Minibinder mutations against a TrpR YerC/YecD protein

The target was a TrpR YerC/YecD protein from the Patescibacteria group, possibly a single domain of it. Its site was a mostly helical surface with short loops, mixing acidic, basic and uncharged side chains. The binder was a helical, 90-residue miniprotein that faced it with its second and third helices.

Target sequence: MKKNELAYEFDPVLVALSKMDSKERIFEFMLDLLTEKEILEFSRRFEVAKMLDDGISYARIEKKTGMSSTTIARISKALNSENMGYRNALNIISGE

Starting binder: NLPEELLRELQEEKEALLRDVRERGGDPEARYRIRRKFMGGAFEILRKIRRRAANEEEKERLYRVYYRFMRKMGDLFDEIEEAAERAANQ

All structures and binding changes described here were computed by a model, and none was observed in an experiment. Each round made one mutation in the binder and compared the result with the incumbent, the best design up to that point.

Round 1. Tyr66Phe removed the hydroxyl from a third-helix tyrosine that lay against target Asn80. The variant was a far poorer predicted binder, and the model could not place it reliably on the target. Phenylalanine keeps the ring, so the hydroxyl may have mattered beside this polar patch, although the tyrosine had shown no hydrogen bond to the target that would explain it.

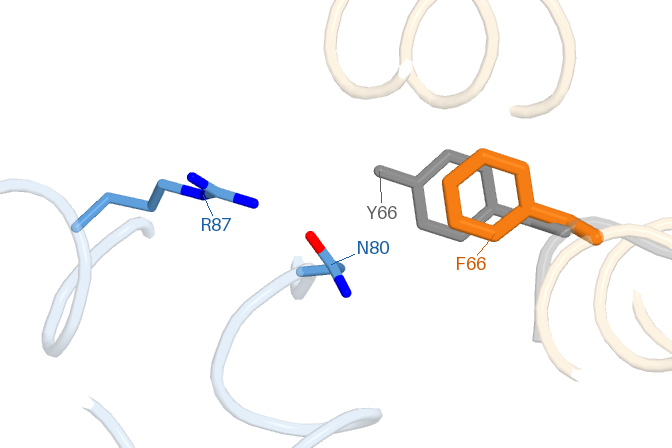
Tyr66Phe beside target Asn80 and Arg87, with the old side chain in gray, the new one in orange and the target's residues in blue. These views use one predicted model apiece and draw its polar contacts as dashes; only those that persist from model to model count as bonds in the text.

Round 2. Met70Arg put a charge on the third helix, where the methionine had no lasting contact with the target. It was expected to hurt badly, and no dependable complex emerged. The contacts did not explain this; the methionine may have supported the binder's own packing in a space unsuited to a charge.

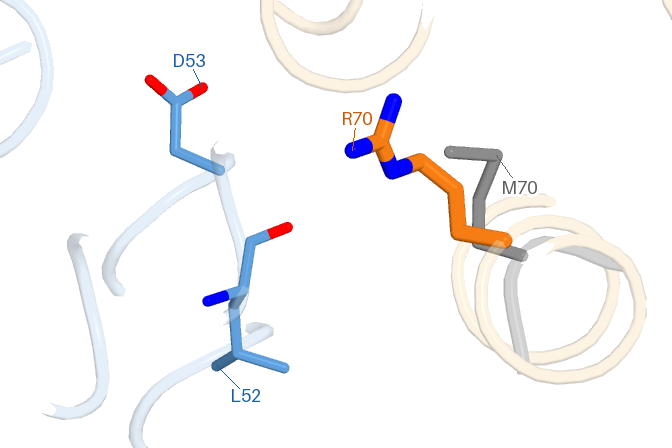
Met70Arg near target Leu52 and Asp53, with the variant overlaid on the earlier design's pose.

Round 3. Phe43Asn replaced a second-helix ring that rested on target Asn80, Met84 and Arg87. It came out far behind in the prediction, with an uncertain binding position. A small polar amide probably could not cover the methionine and the hydrocarbon stem of the arginine as the ring had.

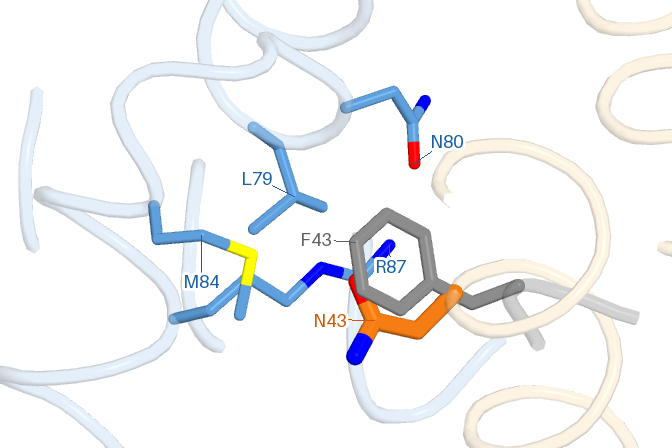
Phe43Asn near target Leu79, Asn80, Met84 and Arg87, superimposed on the earlier design's pose.

Round 4. Tyr32His changed a second-helix residue that both hydrogen-bonded to target Asp54 and leaned against it. The variant scored far below the incumbent and had no well-defined place on the target. Histidine can also donate a hydrogen bond, but it is shorter and may not have reached the aspartate.

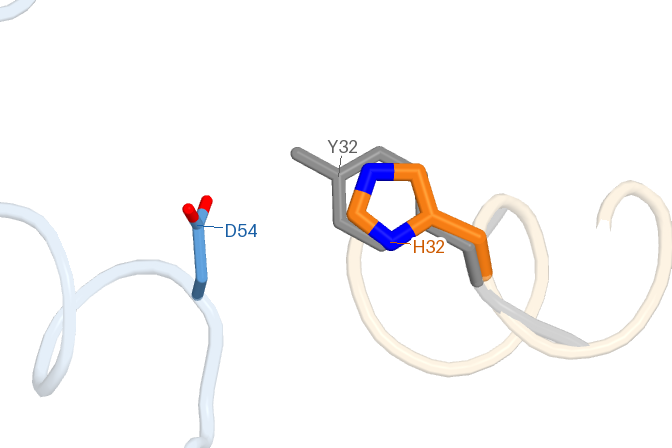
Tyr32His and target Asp54, with the variant set onto the earlier design's pose.

Round 5. Arg35Met altered a second-helix arginine that hydrogen-bonded to the backbone of target Asp54 and touched Gly55. The mutation was predicted to be severely damaging, leaving the docking in doubt. Methionine preserves much of the length but has neither a donor group nor a positive charge, both of which likely suited this acidic stretch.

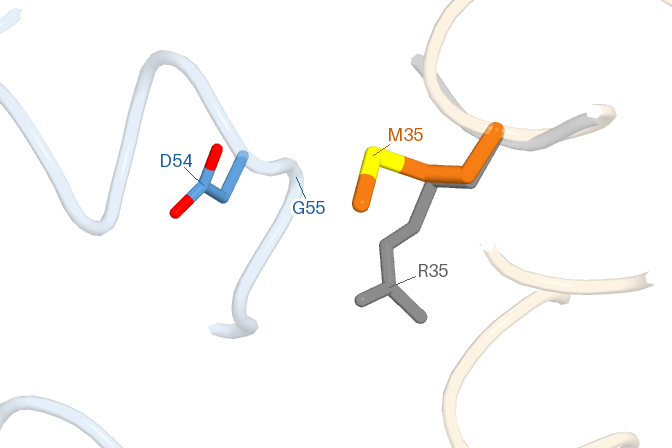
Arg35Met beside target Asp54 and Gly55, overlaid on the earlier design's pose.

Round 6. Met39Ser shortened a second-helix side chain that lay over target Gly55. This made a much poorer predicted binder, whose orientation the model could not settle. Glycine leaves the backbone open to close packing, and serine was presumably too small to fill the space above it.

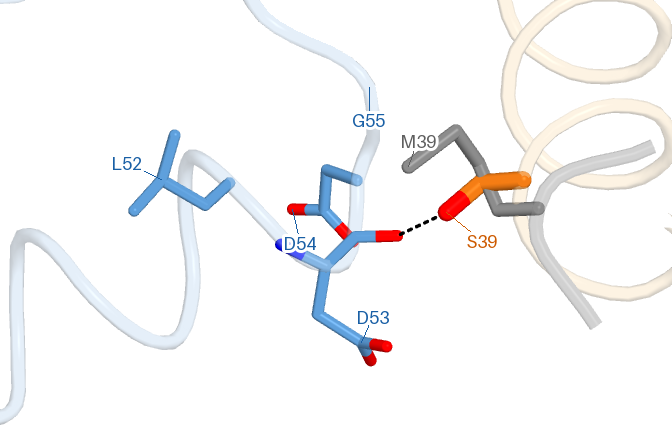
Met39Ser with target Leu52, Asp53, Asp54 and Gly55.

Round 7. Tyr63Arg exchanged a third-helix ring that only grazed target Lys77, Asn80, Ser81 and Glu82. The variant scored below the incumbent, and its placement was unreliable. Such light contacts offered little explanation, though a positive charge near Lys77 may have been unfavorable.

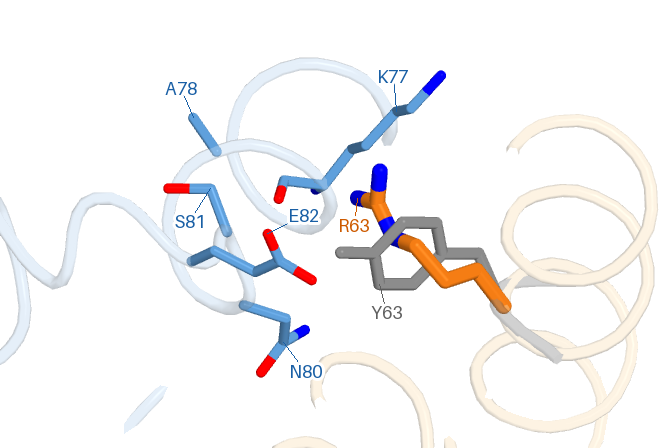
Tyr63Arg beside target Lys77 through Glu82, with the variant superimposed on the earlier design's pose.

Round 8. Met39Leu put a branched hydrophobic residue in place of the methionine covering target Gly55. It came out far behind in the prediction, without a trustworthy binding mode. Taken with the serine result, this suggested that the position needed the reach and flexibility of an unbranched chain, and that hydrophobicity alone was insufficient.

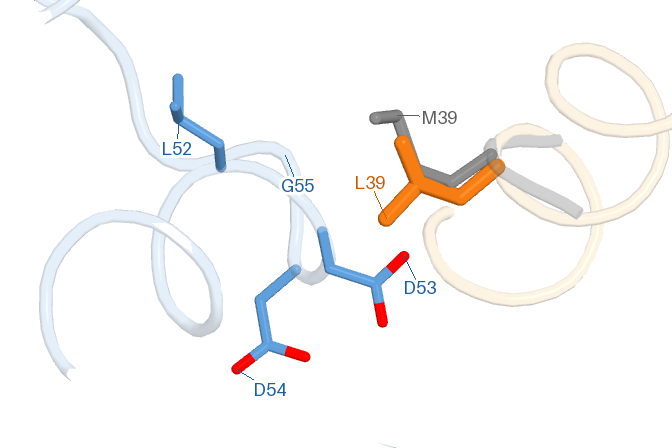
Met39Leu near target Leu52 through Gly55, set onto the earlier design's pose.

Round 9. Arg36His replaced a second-helix arginine that formed salt bridges with target Asp53, Asp54 and Glu96, hydrogen-bonded to the Asp53 backbone and pressed against Asp54. It was expected to hurt greatly, and the modelled complex became uncertain. A short, mostly neutral histidine was probably unable to engage this cluster of acids.

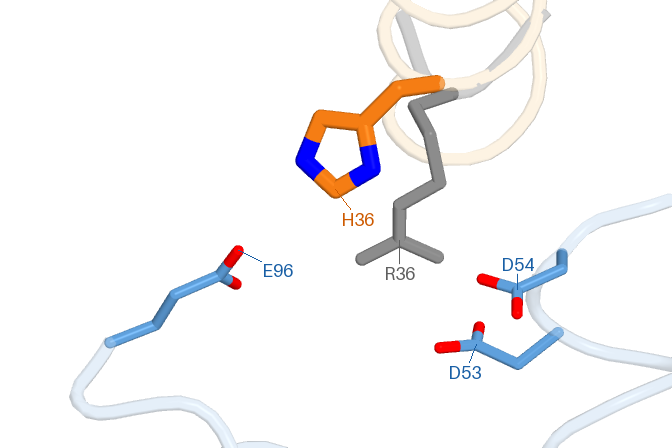
Arg36His with target Asp53, Asp54 and Glu96, overlaid on the earlier design's pose.

Round 10. Glu82Asp shortened the binder's own Glu82, a third-helix residue with no consistent target contact. The variant was a far better predicted binder and became the incumbent. The new aspartate formed a salt bridge with target Arg60, which binder Asp78 already engaged from one turn away. Elsewhere, binder Lys59 gained packing against target Glu82, while binder Arg35 lost its packing on Gly55. The charge was unchanged, so the likely benefit was a shorter, less mobile side chain holding its carboxylate where Arg60 could meet it.

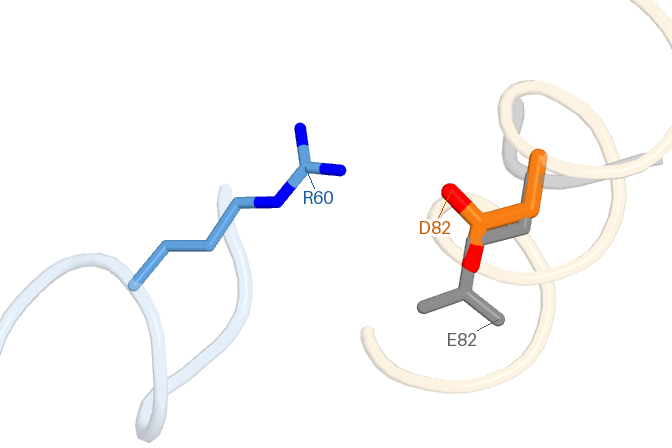
The binder mutation Glu82Asp with target Arg60.

Round 11. Phe43Asn was tried again, now in the Asp82 design, where the ring still sat on target Asn80, Met84 and Arg87. It scored far below the incumbent, and the model found no convincing arrangement for the pair. The added salt bridge at Arg60 apparently could not compensate for losing this nonpolar cover.

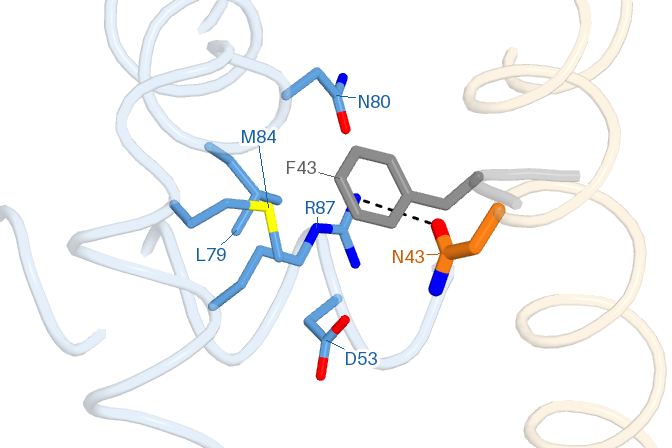
Phe43Asn with target Asp53, Leu79, Asn80, Met84 and Arg87.

Round 12. Glu60Trp placed a large ring on the third helix, where the glutamate had made a salt bridge with target Lys77. The prediction marked it as highly damaging and left the binder's position unresolved. The mutation removed a charge and added bulk at once, so this round alone could not separate the two, but crowding was a plausible cause.

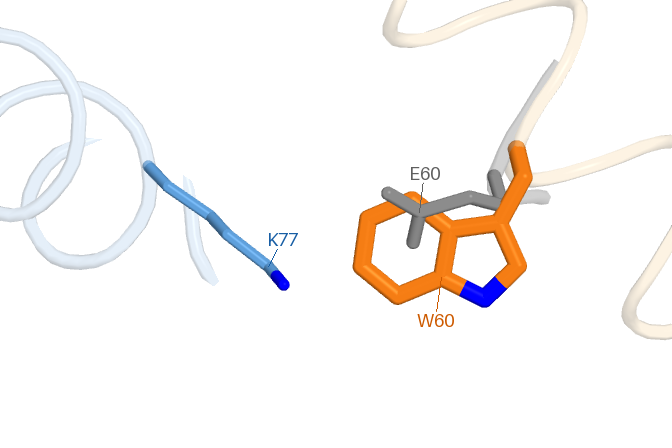
Glu60Trp with target Lys77.

Round 13. Tyr67Glu substituted an acid for a third-helix ring that lay against target Tyr58 and Ala73. It was predicted to be advantageous and was carried forward alongside Asp82 as the new incumbent. Glu67 hydrogen-bonded to target Tyr58 and Ser76, while binder Arg50 lost its salt bridge with target Glu82. A carboxylate is a good acceptor for hydroxyl groups, and pairing with these two seemed to be worth more than the ring's packing.

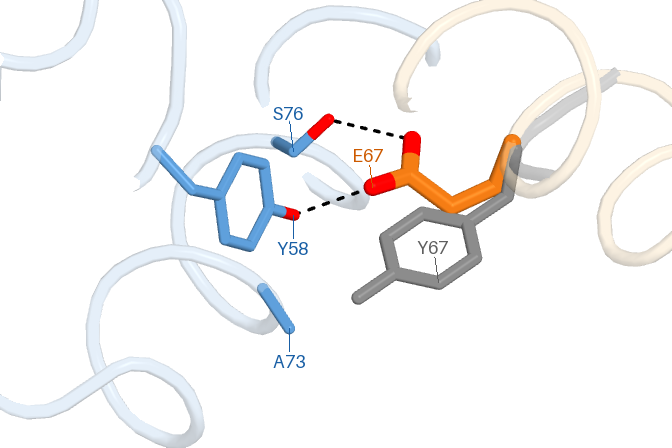
Tyr67Glu with target Tyr58, Ala73 and Ser76.

Round 14. Arg36Tyr changed the arginine that, in this incumbent, formed salt bridges with target Asp53 and Asp54 and hydrogen-bonded to the Asp53 backbone. The variant came out far behind in the prediction and could not be docked with any certainty. Tyrosine is longer than histidine and can donate a hydrogen bond, so the two results together pointed to a need for arginine's positive charge and multiple donors.

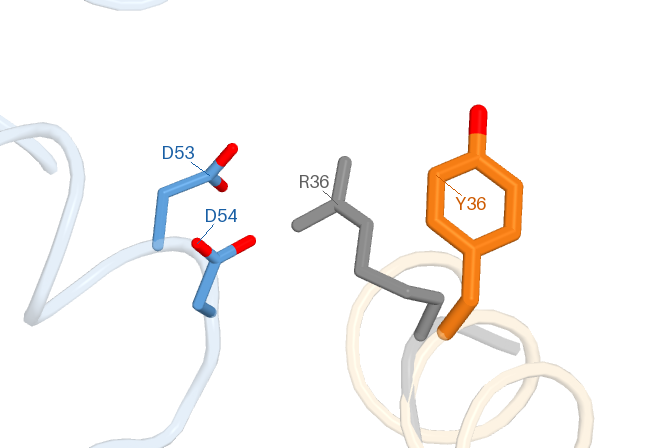
Arg36Tyr near target Asp53 and Asp54, superimposed on the earlier design's pose.

Round 15. Arg71Phe introduced a ring on the third helix, where the arginine lay along target Tyr58. The result was a poorer predicted binder. Phe71 still packed against Tyr58, and binder Arg36 gained packing on Asp54, but Glu67 lost its hydrogen bonds to both Tyr58 and Ser76. The arginine, one turn from Glu67, may have supported the neighboring polar contacts in a way that a nonpolar ring could not.

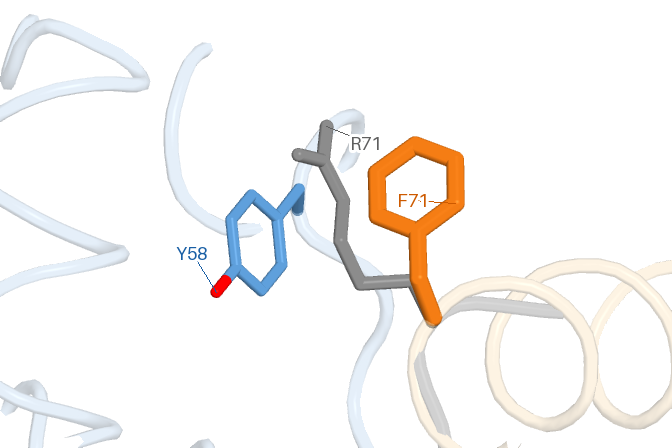
Arg71Phe with target Tyr58.

Round 16. Arg47Lys swapped one basic residue for another on the second helix, where the arginine rested against target Met84. It was predicted to be tolerated, scoring about level with the incumbent, which stayed in place. The lysine only brushed Met84, suggesting that close packing from this position contributed little.

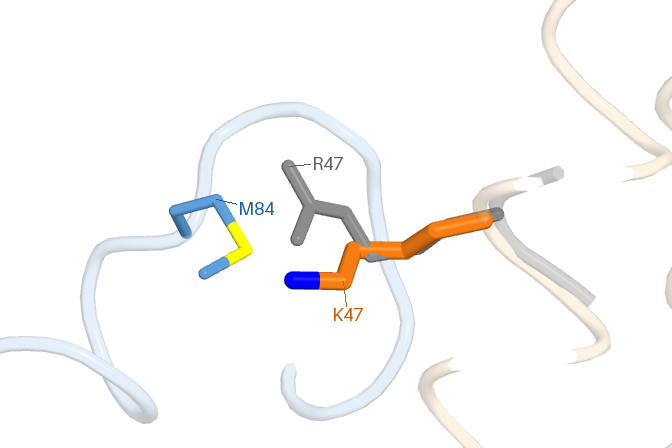
Arg47Lys with target Met84.

Round 17. Glu60Asp shortened the acid that paired with target Lys77. It came out roughly even in the prediction and was not adopted. Asp60 made no persistent target contact, and binder Glu67 lost its hydrogen bond to Ser76. The Lys77 salt bridge therefore looked dispensable, and the earlier tryptophan result more likely reflected bulk or the complete loss of negative charge.

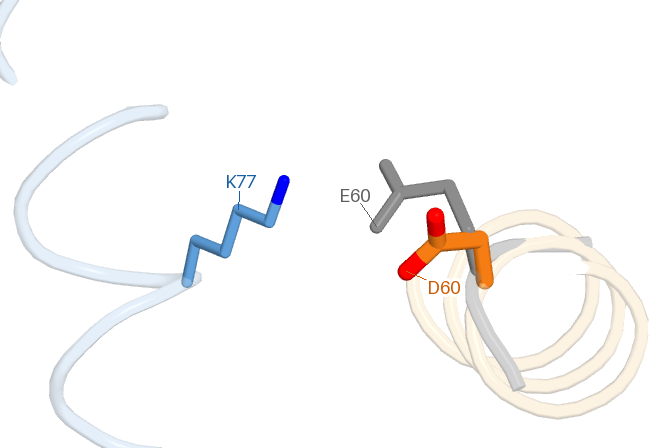
Glu60Asp with target Lys77.

Round 18. Arg71Gly removed the side chain that lay against target Tyr58. The variant scored below the incumbent. Gly71 had no stable contact with the target, and binder Tyr63 lost a hydrogen bond that it had been making to Ser76. As with phenylalanine, a neighbor's bond to Ser76 disappeared, consistent with Arg71 steadying this part of the interface. Glycine may also have loosened the helix.

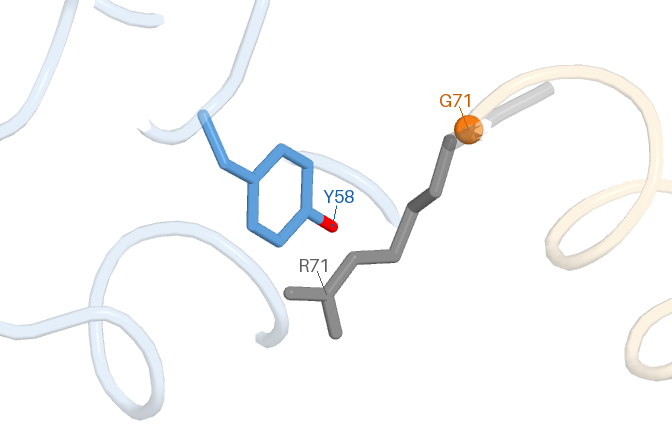
Arg71Gly with target Tyr58.

The best design overall was the round 13 incumbent, Tyr67Glu + Glu82Asp. It was a far better predicted binder than the starting design, and its interface was modelled with confidence.

Final binder: NLPEELLRELQEEKEALLRDVRERGGDPEARYRIRRKFMGGAFEILRKIRRRAANEEEKERLYRVYERFMRKMGDLFDEIEDAAERAANQ

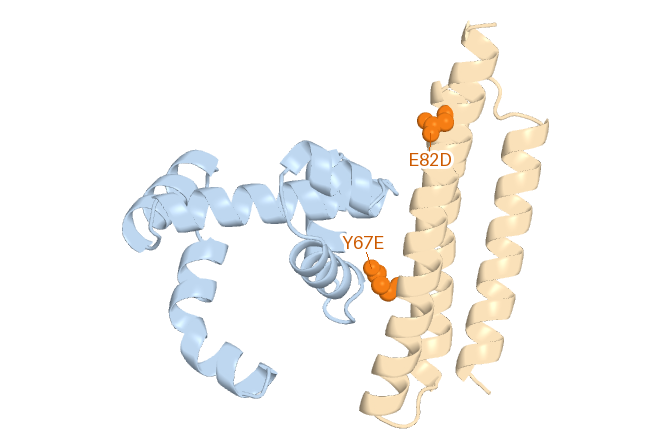
The whole final complex, with the target in pale blue, the binder in pale orange and the side chains that differ from the start as orange spheres.

On the binder's second helix, the predictions favored hydrogen-bond donors and positive charge facing target Asp53 and Asp54, supplied by Tyr32, Arg35 and Arg36. They also favored an unbranched methionine at position 39 over target Gly55, and a phenylalanine at 43 across target Asn80, Met84 and Arg87. Every replacement tried at these positions was predicted to be very damaging.

On the third helix, the predictions favored well-placed acids: a glutamate at 67 for the hydroxyls of target Tyr58 and Ser76, and a short aspartate at 82 joining Asp78 at target Arg60. Around them, the preferred residues were tyrosines at 63 and 66 beside target Asn80, methionine at 70, and arginine at 71 against target Tyr58. Binder Arg50, Lys59 and Phe77 also contacted the target in the final model, but were never varied.

There was some latitude at position 47, which accepted lysine, and at 60, which accepted aspartate. The predictions argued against neutral replacements for the arginines facing the target's aspartates, smaller or branched side chains at 39, a small polar one at 43, arginine at 63 or 70, a bulky ring at 60, and phenylalanine or glycine at 71. Even the loss of the Tyr66 hydroxyl carried a large predicted cost.